User: The target is Onchocystatin from Ascaridoidea: MHTATKGLSVLIVYWLSAQMASAEGMVGGWREQSVDDKDLKELSWRAMKGINEQSNDMYHLMPIKLLAAKSQVVAGMQYELEILVGQSQCRKNELSSEDVNAENCQEKKGGRRQIYVVTVWQKPWENFEQFTIKAIKEAS

The starting nanobody, numbered sequentially along its chain, is: QLQLVESGGGLVQAGGSLRLSCTASGSTAIMGWFRQGPGKEREFVAYIIVSSGETYYADSVKGRFTISRDNAKNTLYLQMNSLKSEDTAVYYCAAVRELGSLDMVWGKGTRVTVSS

Here is the predicted structure of the unmutated complex.
Amino acid sequence: MHTATKGLSVLIVYWLSAQMASAEGMVGGWREQSVDDKDLKELSWRAMKGINEQSNDMYHLMPIKLLAAKSQVVAGMQYELEILVGQSQCRKNELSSEDVNAENCQEKKGGRRQIYVVTVWQKPWENFEQFTIKAIKEAS
Amino acid sequence: QLQLVESGGGLVQAGGSLRLSCTASGSTAIMGWFRQGPGKEREFVAYIIVSSGETYYADSVKGRFTISRDNAKNTLYLQMNSLKSEDTAVYYCAAVRELGSLDMVWGKGTRVTVSS
């Protein structure tokens, strides 16, 4: 279910947010988060699995810089991350996606960069998180 | 290592009230209450975002339970009113140290029994 449909996950979160607003005021709104937060940087790396699975690039993509982060209270926590993403030196046919991390992969010199906007829905008590790519933008 | 210590459990008659407390030994980003009734899975009750004070409740306790926190004492509370027999459970305090983390820290629990 969690990997079946990106559109369904987005609609469910949007619906819940609308229900909360109409049910006697706001439970919460979006709050800006520090891009230097270690756990949010690690969350950016976890988001790459879905990005790489949908990419036809011969190189694994990797996060270069977390550009923005915000969070919202829902049934769990929802985050939105804006990530500068680039090609790594790691080839998909030479390294398993499970081994793609900051220690094993460096950014490919002259490689393509793009900005990914990703939403994350977490429920820690269920050990659950779900990533959805909201947008892909040119990196300048 | 973050430690969470619950207190305030006990026996109470249906319709009564009880207040649970949980003291944390260090900083937390999210704190919450969960419960496990006899023969049931552990279930979410309520949580609070420490920095903002925003709260979220399970539907089964809305309007009867109130989660709150004393920042100076680093203590989480659960005020339980209009208690029902189905509220009988071991109540657990839980926390996440940092936003974005999935790592939960759990207390040992405090038992609440609601008699009819």

Model: All structures and binding outcomes here are computed predictions, not measurements.

User: Does the Y56V/L99M variant bind more tightly than the starting design?

Model: No, it is predicted to bind less tightly, so the start remains the reference. There, binder Tyr56 lies against target Met20, Val73, Val74 and Ala75, and binder Leu99 against target Tyr79. Valine may cover that hydrophobic patch poorly, but without a reliable pose, the cause stays uncertain.

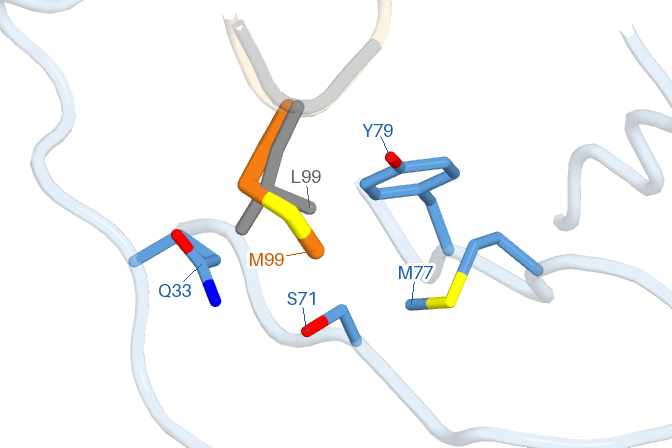
L99M near target Met77 and Tyr79, with the old side chain gray, the new one orange and target residues blue. These views use one predicted model apiece and draw its polar contacts as dashes; the text counts only contacts that most of the models share.

User: So if I introduce S52R/L99W, does binding go down?

Model: Yes, predicted binding drops. Binder Ser52 touches target Arg31, so arginine might bring charge repulsion, while tryptophan might crowd target Tyr79. Both are inferences, since this design cannot be placed confidently.

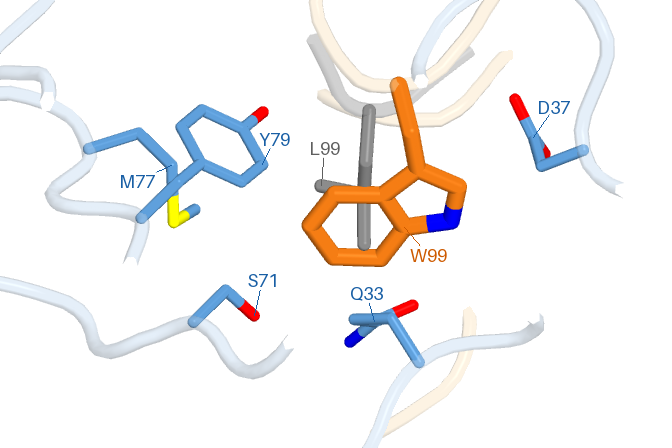
L99W with target Gln33, Met77 and Tyr79.

User: What does E54Y/G100L do to the binder's affinity?

Model: It lowers the predicted affinity. Tyrosine cannot keep binder Glu54's salt bridge to target Arg31. Leucine may also disturb the backbone hydrogen bonds from binder Gly100 to target Arg46, Tyr79 and Gln122, though no dependable pose shows this.

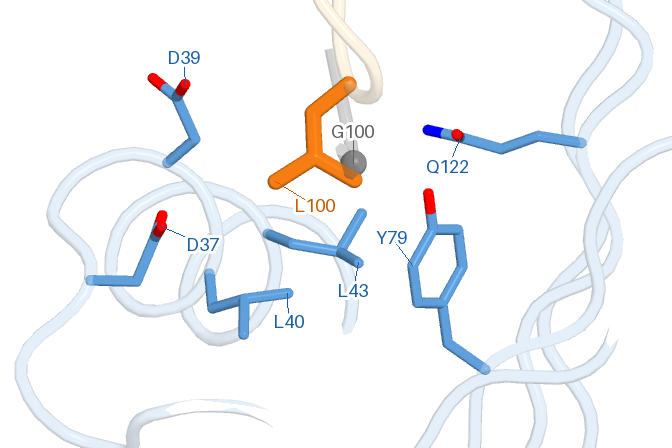
G100L among target Leu43, Tyr79 and Gln122.

User: Would you expect E54D/E98G to loosen the binder's hold?

Model: No, the modelled hold tightens, and this design becomes the reference. Binder Asp54 keeps the salt bridge to target Arg31. Gly98 removes a binder carboxylate from beside target Asp37 and Asp39, plausibly easing repulsion, and binder Leu99 gains contact with target Gln33. Either substitution could be responsible.

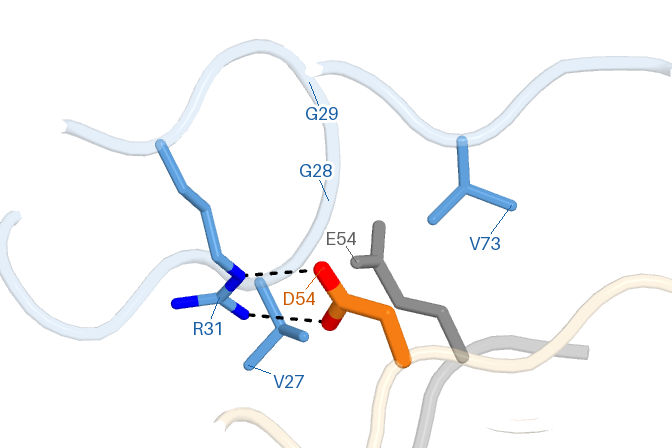
E54D beside target Arg31 and Val73.

User: Tell me whether Y56M/G100L affects binding.

Model: It seems to: predicted binding weakens sharply, with no reliable pose. The binder gives up its aromatic ring against target Val73, Val74 and Ala75, and again acquires a bulky side chain where Gly100's backbone approaches the target closely.

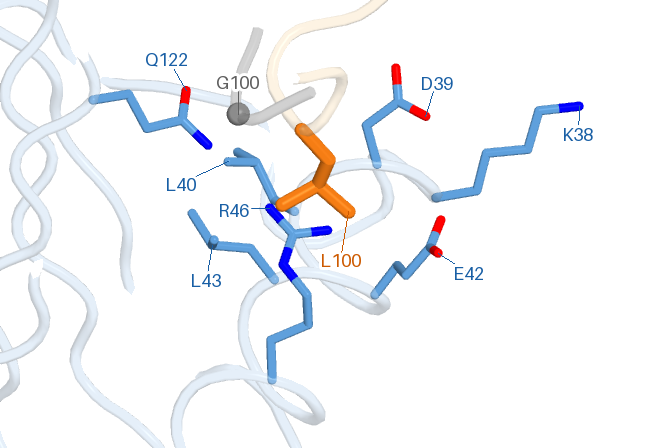
G100L with target Asp39, Leu43, Arg46 and Gln122.

User: Would the binder bind better or worse after Y47H/L102I?

Model: Better, by prediction, and both substitutions carry forward. Like tyrosine, binder His47 hydrogen-bonds to the backbone of target Val74 and Gly76. It loses contact with target Trp125, which binder Phe44 now meets. Binder Ile102 retains target Pro124 and Glu129 but loses Gln122. The smaller ring may let the surfaces settle together, though its effect is not isolated.

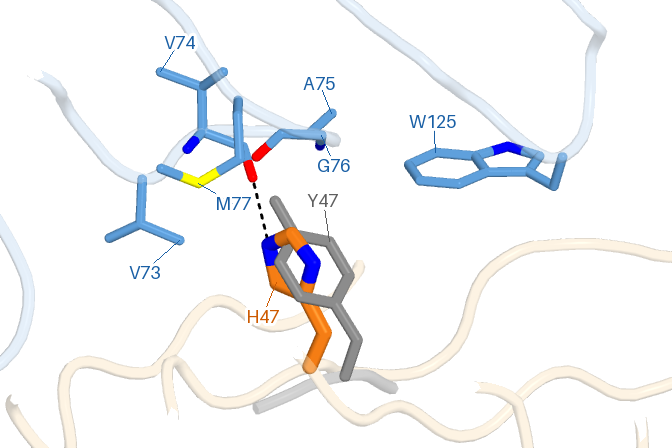
Y47H beside target Val74, Gly76 and Trp125.

User: Does the G53Q/G98Q variant bind more tightly than the reference?

Model: No, less tightly in the prediction. Binder position 53 has no persistent target contact either way, while Gln98 rests against target Asp39, which glycine only grazes. That hardly explains the loss; perhaps one of the glycines permits a useful loop shape.

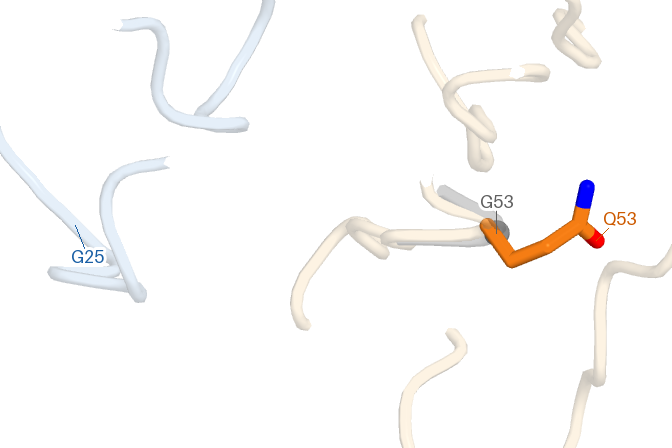
G53Q with target Gly25.

User: If I introduce H47Y/G100S, does binding go down?

Model: Yes, computed binding drops steeply, and the pose is uncertain. Tyr47 is compatible with the interface in the starting binder, so suspicion falls more on Ser100, where even a small side chain might disrupt the backbone hydrogen bonds.

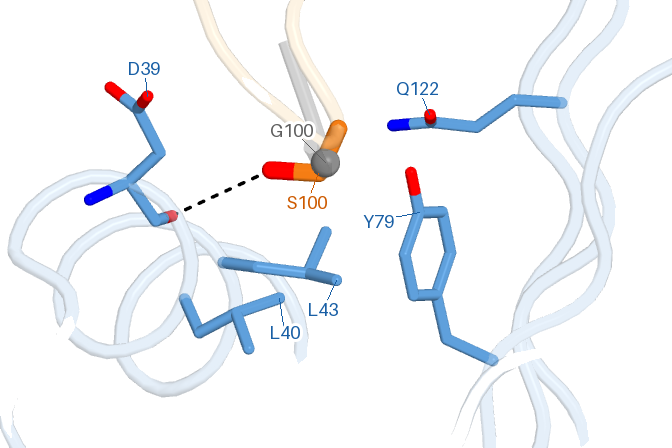
G100S among target Asp39, Tyr79 and Gln122.

User: What does S52D/G53K do to affinity?

Model: Nothing meaningful; predicted affinity holds steady, and the reference stays. Binder Asp52 adds a salt bridge to target Arg31, while Lys53 finds no lasting partner. That arginine already pairs with binder Asp54, so another acid may add little.

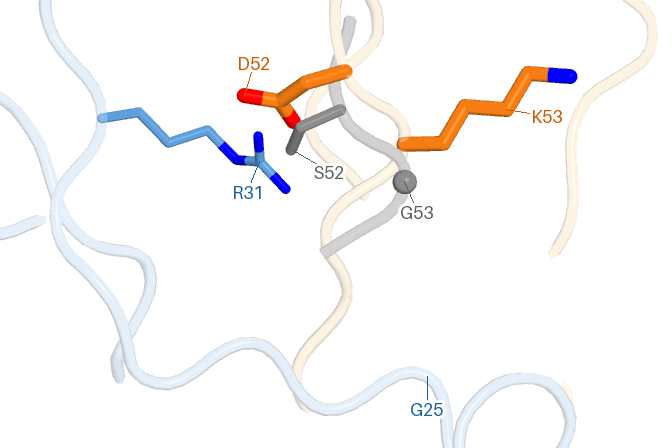
S52D/G53K with target Gly25 and Arg31.

User: Would you expect S101G/M104V to loosen the hold?

Model: No, it is expected to tighten it, making this the reference. Binder Val104 keeps target Pro124 but gives up methionine's contact with Trp125. That tryptophan now meets binder His47 instead of Phe44, and binder Ile102 reaches target Arg46. Binder position 101 only brushes the target either way, so the gain may come from this repacking.

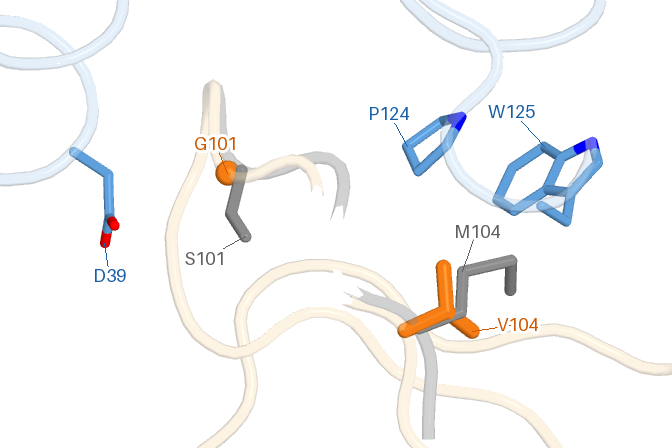
S101G/M104V near target Asp39, Pro124 and Trp125.

User: Tell me whether H47S/L99Y/I102Y affects binding.

Model: It seems to: modelled binding weakens greatly, leaving no trustworthy pose. Serine is probably too short to make binder His47's hydrogen bonds. The tyrosines may be too bulky where binder Leu99 meets target Gln33 and binder Ile102 meets target Arg46 and Glu129.

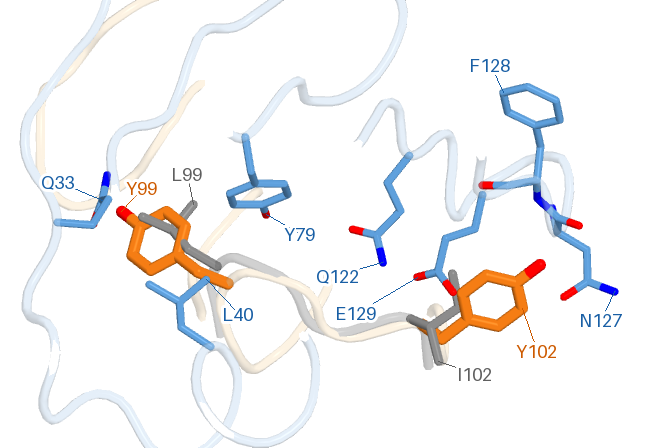
L99Y/I102Y with target Gln33, Tyr79 and Glu129.

User: Would it bind better or worse after I49V/G101S/I102L?

Model: Better, according to the prediction, and this becomes the reference. Binder Val49 keeps isoleucine's contacts with target Val73 and Met77. The other substitutions restore starting residues: Ser101 lies against target Asp39, and Leu102 against target Gln122, Pro124 and Glu129. Binder Leu99 also regains target Tyr79, suggesting a better-seated loop, though no single substitution can take the credit.

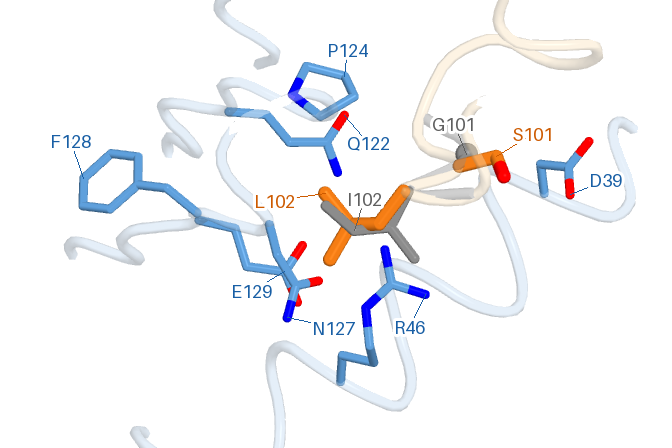
G101S/I102L with target Asp39, Gln122, Pro124 and Glu129.

User: Does the L99Y/G100T variant bind more tightly than the reference?

Model: No, it is predicted to bind far less tightly. Binder Thr100 adds contacts with target Asp39 and Leu43, but its backbone loses the hydrogen bond to target Tyr79. Binder Tyr99 loses target Gln33, and binder Tyr56 loses target Val73. The added bulk seems to shift the binder, outweighing the new contacts.

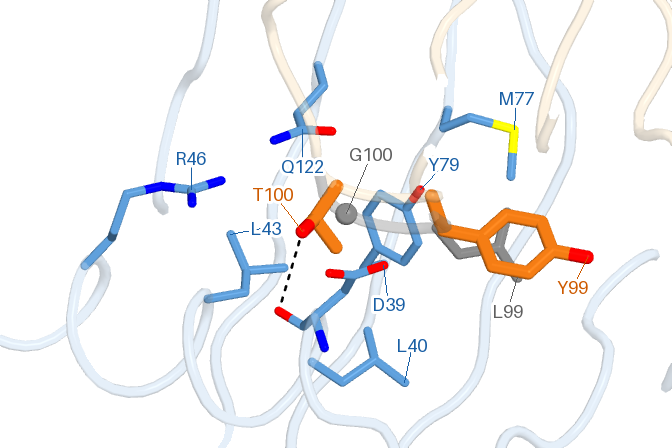
L99Y/G100T among target Asp39, Leu43, Arg46 and Tyr79.

User: So if I introduce H47Y/V96T, does binding go down?

Model: Yes, it drops in the model. Binder Tyr47 keeps the hydrogen bonds and adds target Met77, but binder Val49 loses target Val73. Binder Thr96 still touches target Pro124, now with a more polar side chain. Either crowding or that polarity could be the cost.

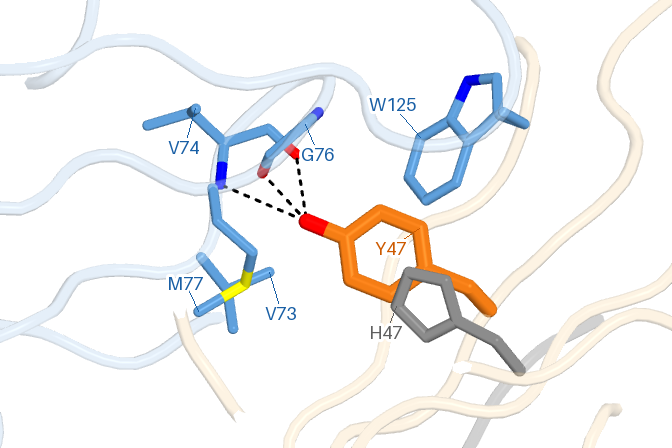
H47Y beside target Val73, Met77 and Trp125.

User: What does T55E/L102N do to affinity?

Model: Nothing meaningful; computed affinity is similar, so the reference stands. Binder position 55 remains peripheral. Binder Asn102 only skims the target residues that leucine packs against, while binder Ser101 gains a backbone hydrogen bond to target Gln122, possibly compensating.

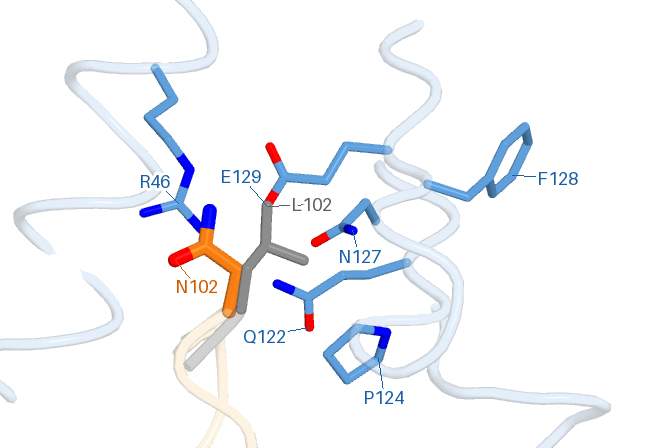
L102N near target Gln122, Pro124 and Glu129.

User: Which design is best overall?

Model: The one carrying Y47H/I49V/E54D/E98G/M104V, predicted to bind far better than the start and with a confidently modelled interface: QLQLVESGGGLVQAGGSLRLSCTASGSTAIMGWFRQGPGKEREFVAHIVVSSGDTYYADSVKGRFTISRDNAKNTLYLQMNSLKSEDTAVYYCAAVRGLGSLDVVWGKGTRVTVSS

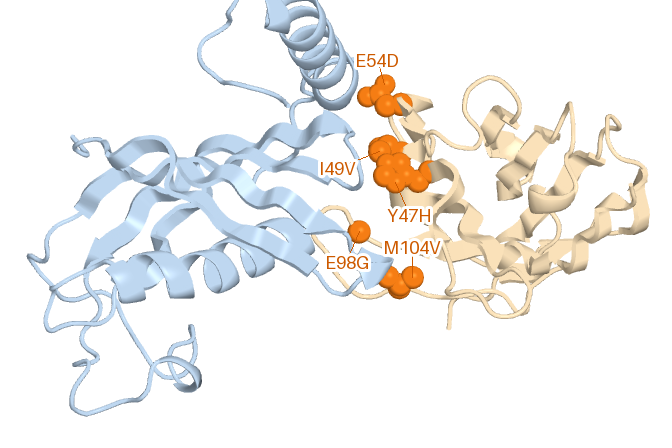
The final complex, with the target pale blue, the binder pale orange and side chains that differ from the start as orange spheres.

User: What does this target want from a binder?

Model: The predictions favor glycine at binder position 100, whose backbone bonds to target Arg46, Tyr79 and Gln122. Beside it, they favor Leu99 against target Gln33 and Tyr79, and Gly98 near the target's acidic Asp37 and Asp39. Binder position 102 is more tolerant, with leucine, isoleucine and asparagine all appearing in competitive designs.

The target stretch from Val73 to Met77 suits binder His47 for hydrogen bonding, with compact Val49 and aromatic Tyr56 for packing. Target Arg31 suits an acid at binder position 54. Target Pro124 takes the binder's small hydrophobic Val96 and Val104, and target Trp125 its rings at Phe34, Phe44, His47 and Trp106.

Because the substitutions come in groups, these individual preferences are inferences. The predictions argue against replacing binder Gly100, Leu99 or Tyr56, putting positive charge beside target Arg31, or adding bulk merely to gain contacts.